Client: The target is an archaeal YgjP-like metallopeptidase domain-containing protein: MTPDEVHELVSRWAKELGVYPKRVRFQKMKYKWASASSKGTLTFSVDILELPYEVVEYIVVHELIHIKVGSPRHNRLFRALLSSYIPDWQALQRELMSYSSPGGIQE

The starting minibinder is: EEEEEDEDEEDRARRRRERRALRRFRRFARRLERRFGRPFSLRQLTRRFQRRFGPDLADPLAAALLFLDPDDEEEED

Consultant: Every structure and binding effect here comes from computational prediction, not measurement.

Client: Would Thr46Pro + Leu65Gln be a step backward for this binder?

Consultant: Yes, predicted binding worsens sharply. Binder Thr46 originally hydrogen-bonds to the backbone of target Met97, while Leu65 rests against the target's Tyr31 and Trp33. The mutant has no reliable placement. Proline may distort the binder's second helix, but the two replacements aren't separated.

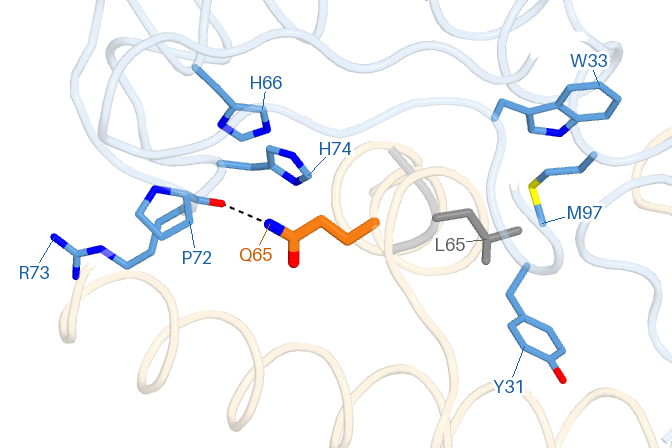
Leu65Gln, with the old side chain gray, the new one orange, and target residues including Tyr31 and Trp33 blue. Each close-up shows one of several predicted models, with close polar atoms joined by dashes; a bond that most other predictions lack is treated as absent in the text.

Client: Rate Leu42Lys + Leu65Gln + Leu68Gly: helps, hurts, or neutral?

Consultant: Helps, by prediction, and this becomes the baseline. Binder Leu42 simply lies against target Lys32 and Trp33. Lysine adds a salt bridge to target Asp47 and hydrogen bonds to Ser45 and the Met29 and Lys32 backbones. Binder Gln65 keeps its backbone bond to target Trp33 and adds bonds to the Tyr31 and Ala34 backbones. Binder Gly68 grazes the target, where leucine has no steady contact. Although the binder loses bonds to the backbones of target His74 and Met97, the new polar network plausibly compensates. Gln65's presence here also casts suspicion on the earlier proline.

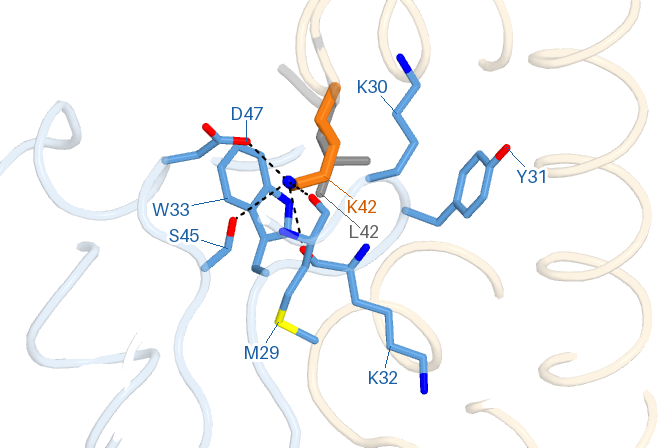
Leu42Lys with target Met29, Lys32, Trp33, Ser45 and Asp47.

Client: Would you keep Arg14Tyr + Arg43Val + Leu66Thr or drop it?

Consultant: Drop it; modelled binding suffers badly, with no dependable arrangement. In the baseline, binder Arg14 sits near the like-charged target Arg79, Arg43 meets target Trp33 and Tyr99, and Leu66 nestles among target Trp33, Tyr58, Ile59, His62 and Leu96. Small, polar threonine may fill that largely hydrophobic site poorly.

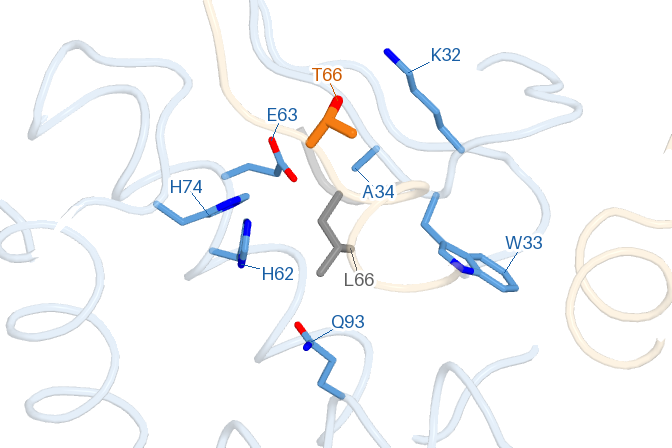
Leu66Thr overlaid on the baseline pose, with target Trp33 and His62.

Client: I'm curious whether Gln44His + Thr46Ile + Phe67Asn holds the target more firmly than the baseline does.

Consultant: Yes, more firmly in the model, so all three carry forward. Binder Ile46 keeps threonine's contact with target Met97 and adds Trp33, suitable neighbors for a hydrophobic side chain. Binder Asn67 trades phenylalanine's packing against target Ala36, His66 and Pro72 for a hydrogen bond to Lys32. Binder His44 loses glutamine's contact with target Glu107. No single replacement can take the credit.

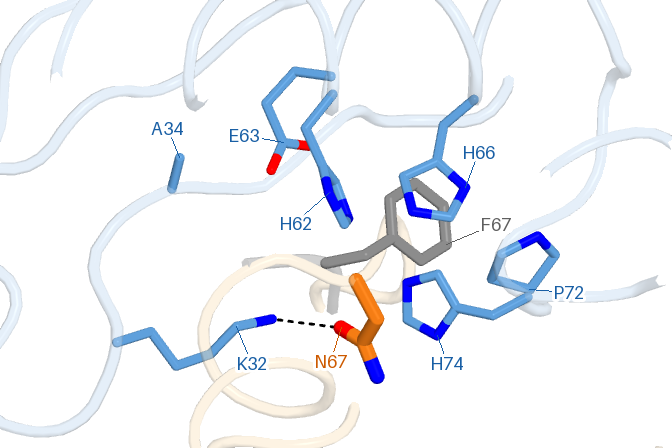
Phe67Asn with target Lys32, His66 and Pro72.

Client: What would you expect from Glu7Asp + Arg43Leu + Leu61Ile?

Consultant: Expect weaker binding, likely. Binder positions 7 and 61 keep their respective target partners, Arg76 and Met97, and position 43 adds target Trp33 to Tyr99. Binder Lys42 shifts, however, losing target Tyr31 and Ser45 while gaining other contacts. These mixed changes don't clearly explain the decline.

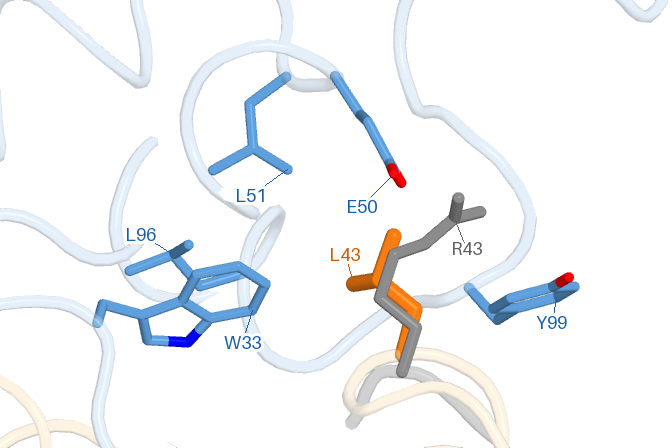
Arg43Leu with target Trp33 and Tyr99.

Client: Does Leu22Tyr + Phe40Trp + Arg48Tyr bind more tightly than the baseline?

Consultant: No, far less tightly by prediction, and its placement is uncertain. In the baseline, binder Leu22 touches target Lys32, Phe40's backbone bonds to target Lys30, and Arg48 has no steady partner. The new rings might crowd the interface or disturb the fold.

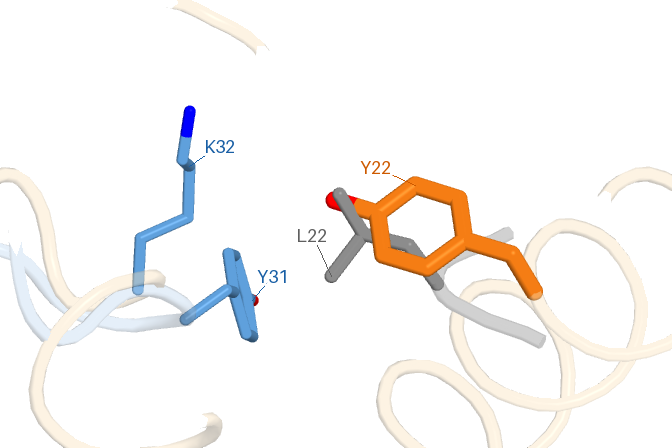
Leu22Tyr overlaid on the baseline pose, with target Tyr31 and Lys32.

Client: Would Phe25Val + His44Lys + Gly68Trp be a step backward?

Consultant: Yes, computed binding falls steeply, leaving no trustworthy complex. Binder Phe25 normally leans on target Tyr31, His44 has no lasting contact, and Gly68 skims target Ala36, Glu63, His66 and Pro72. Valine may sacrifice aromatic packing, while tryptophan may overfill the binder's loop.

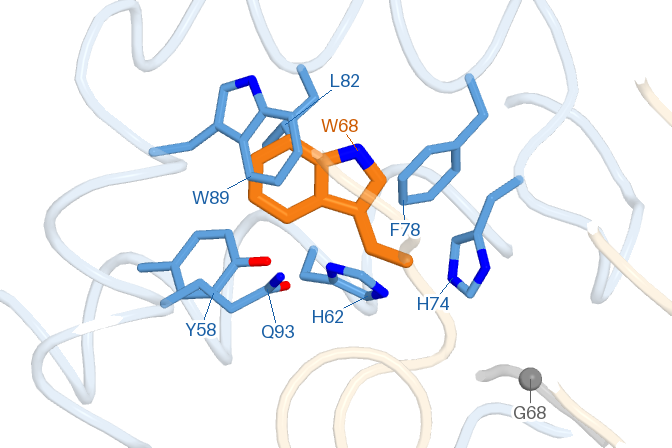
Gly68Trp overlaid on the baseline pose, with target Tyr58, His62 and His74.

Client: How does Ala29Phe + His44Lys + Ala62Tyr rate: helps, hurts, or neutral?

Consultant: Hurts greatly in the prediction, with no convincing fit. Binder position 44 has no steady contact to lose, but Ala29 sits against target Tyr31 and Ala62 against target Gln93 and Met97. Those spots may lack room for rings.

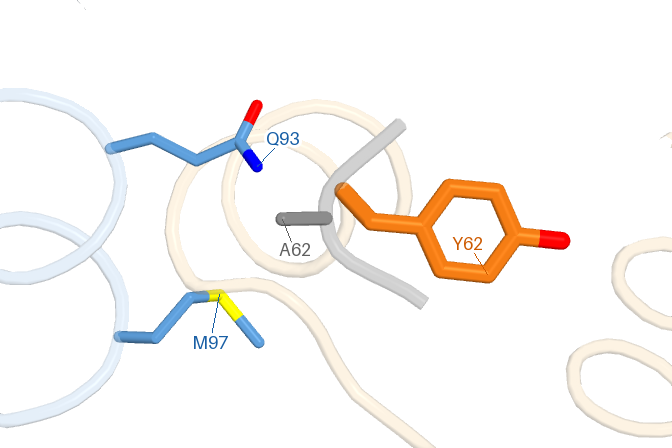
Ala62Tyr overlaid on the baseline pose, with target Gln93 and Met97.

Client: Keep or drop Glu18Asp + Lys42Gln?

Consultant: Drop it; predicted binding suffers heavily, and the docking is unresolved. Binder Glu18 hydrogen-bonds to target His74, which shorter aspartate may not reach. Neutral glutamine cannot reproduce binder Lys42's salt bridge to target Asp47.

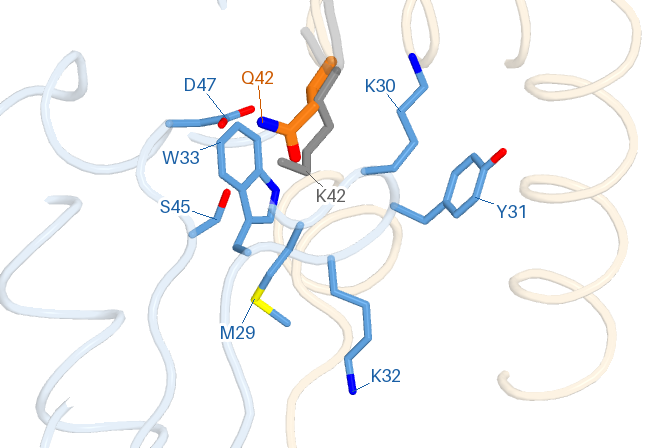
Lys42Gln overlaid on the baseline pose, with target Ser45 and Asp47.

Client: I wonder whether Gln50Glu + Leu66Tyr leaves the target more firmly bound.

Consultant: No, much less firmly as modelled, without a credible orientation. In the baseline, binder Gln50 only brushes target Met97, whereas Leu66 fits against target Tyr58, Ile59 and His62. With threonine and tyrosine both appearing in poor mutants, that site may prefer leucine's size and shape, though neither replacement comes alone.

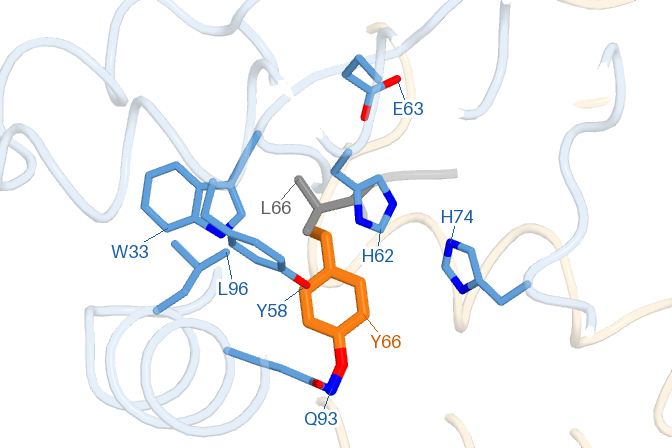
Leu66Tyr with target Trp33, Tyr58 and His62.

Client: What should I expect with Arg26Trp + Lys42Gln + Asn67Glu?

Consultant: Expect much weaker binding. Binder position 26 still meets target Tyr31, and position 67 still bonds to target Lys32, now through its own backbone. But binder Gln42 retains only packing against target Trp33, losing lysine's salt bridge and hydrogen bonds. That loss is the likeliest cause, alongside binder Phe40's lost bond to target Lys30.

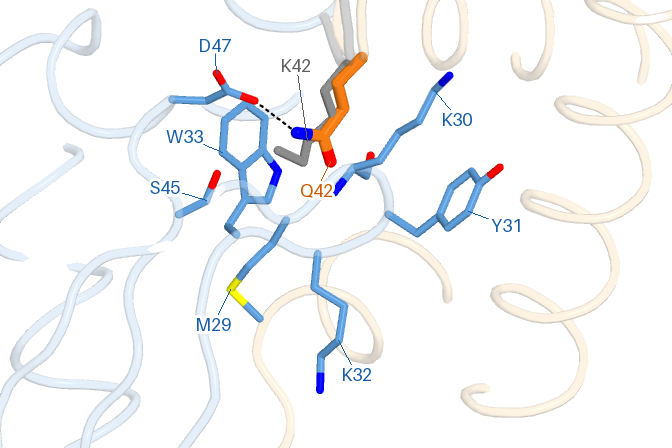
Lys42Gln with target Met29, Trp33, Ser45 and Asp47.

Client: Does Ala64Glu + Gly68Leu bind more tightly than the baseline?

Consultant: No, far less tightly in the model, with no settled position. Binder Ala64 grazes target Lys32, and binder Gly68 also makes only light contact. Perhaps these positions need small residues, or the loop needs glycine's flexibility.

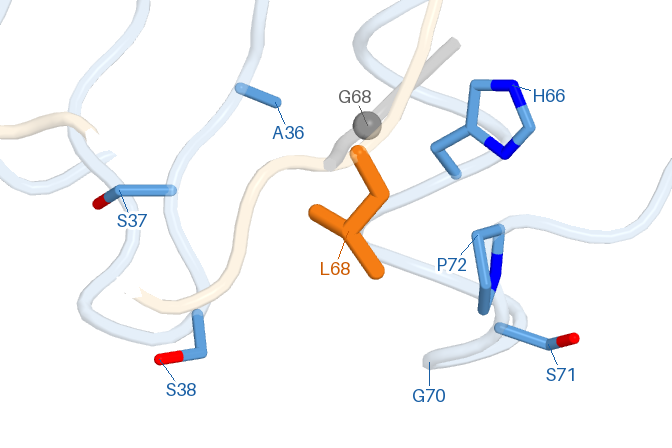
Gly68Leu with target Ala36, His66 and Pro72.

Client: Is Leu45Ala + Asn67Tyr + Gly68Leu a step backward?

Consultant: Yes, a large one for predicted binding, and no reliable complex emerges. Binder Leu45 only skims target Lys30, but may support the binder's fold. Tyrosine could disrupt binder Asn67's bond to target Lys32, and the loop again loses its glycine.

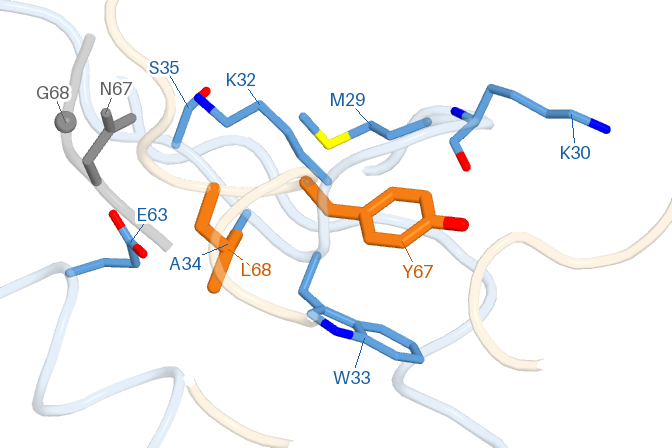
Asn67Tyr + Gly68Leu overlaid on the baseline pose, with target Lys32, Trp33 and Ser35.

Client: Rate Asp11Gln + Arg14Asp + Lys42Leu: helps, hurts, or neutral?

Consultant: Hurts severely, as computed, leaving the placement unclear. In the baseline, binder Asp11 forms a salt bridge with target Arg79, and Arg14 lies against target His74 and Arg79. Aspartate at 14 might ease charge repulsion, but the other replacements remove the charges that pair with target Arg79 and Asp47.

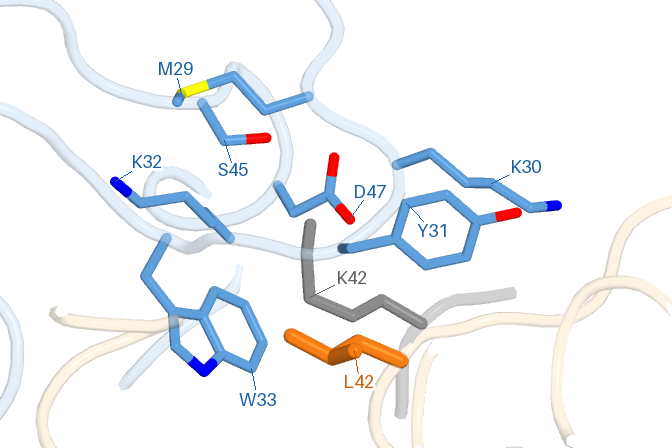
Lys42Leu overlaid on the baseline pose, with target Trp33 and Asp47.

Client: Would you keep Leu22His + Ala62Lys?

Consultant: Drop it; expected binding is far poorer, with no dependable docking. Histidine makes binder Leu22's contact with target Lys32 more polar, while lysine puts length and charge where binder Ala62 meets target Gln93 and Met97. Either could be responsible.

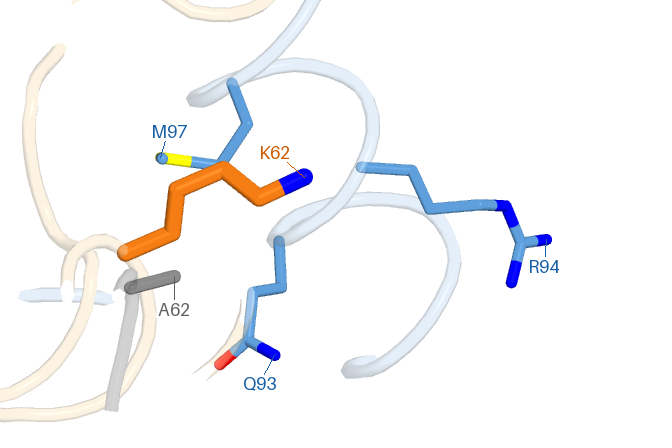
Ala62Lys overlaid on the baseline pose, with target Gln93, Arg94 and Met97.

Client: I'm curious whether Leu22Phe + Asp77Glu grips more firmly than the baseline.

Consultant: Yes, more firmly by prediction, making it the new baseline. Binder Phe22 keeps leucine's contact with target Lys32 and adds Tyr31. Binder position 77 has no steady contact before or after, so the nonpolar ring is the likelier contributor. The earlier tyrosine and histidine mutants may suffer from their more polar rings or their accompanying replacements.

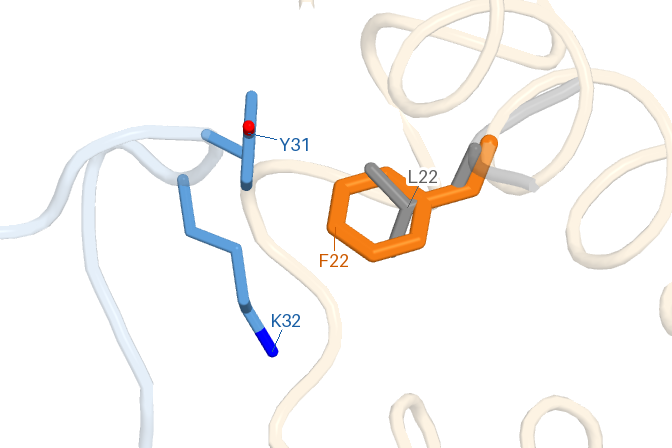
Leu22Phe with target Tyr31 and Lys32.

Client: What would you expect from Arg14Phe + Arg15Leu + Ala58Lys?

Consultant: Expect far weaker binding, with no trustworthy arrangement. Binder Arg14 and Arg15 rest against target Arg79 and Arg73 respectively, despite their like charges, and Ala58 brushes target Met97. Lost arginine packing or a crowded lysine could outweigh any relief from repulsion; the contacts don't settle it.

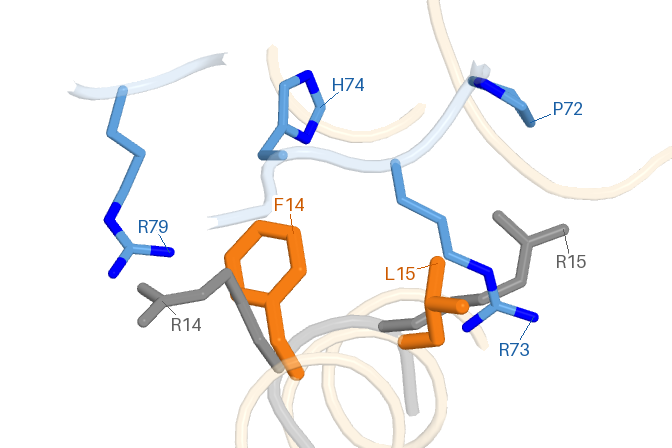
Arg14Phe + Arg15Leu overlaid on the baseline pose, with target Arg73, His74 and Arg79.

Client: Which design is best overall?

Consultant: The one carrying Leu22Phe + Leu42Lys + Gln44His + Thr46Ile + Leu65Gln + Phe67Asn + Leu68Gly + Asp77Glu. It has a confidently modelled interface and far better predicted binding than the start: EEEEEDEDEEDRARRRRERRAFRRFRRFARRLERRFGRPFSKRHLIRRFQRRFGPDLADPLAAAQLNGDPDDEEEEE

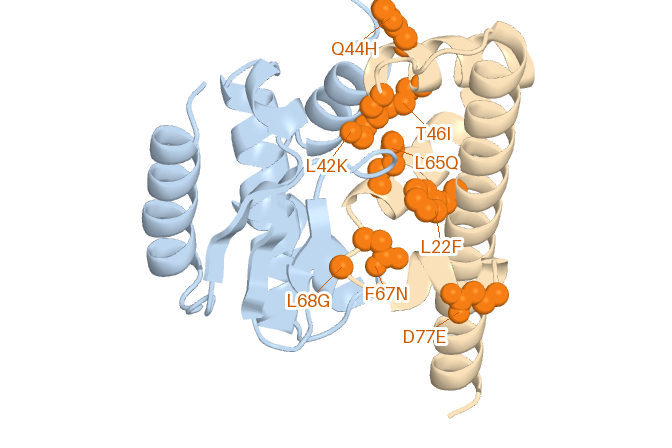
The whole final complex, with the target pale blue, the binder pale orange, and side chains that differ from the start as orange spheres.

Client: What does this target want from a binder?

Consultant: The predictions favor a combined polar and hydrophobic grip on the target loop from Met29 to Trp33. Binder Lys42 supplies reach and positive charge for that backbone and target Asp47, with further hydrogen bonds from binder Gln65 and the Phe40 and Asn67 backbones. Phenylalanines at binder 22 and 25 suit target Tyr31, and isoleucine at 46 suits target Trp33.

Elsewhere, they favor binder leucine at 66 against target Tyr58, Ile59 and His62, small residues at binder 62 and 68, and acidic ones at binder 7, 11 and 18 facing target Arg76, Arg79 and His74. They disfavor neutralizing binder Lys42, enlarging those small residues, putting proline in the second helix, or removing arginines merely because like charges sit nearby. Since every mutant combines replacements, each preference remains an inference.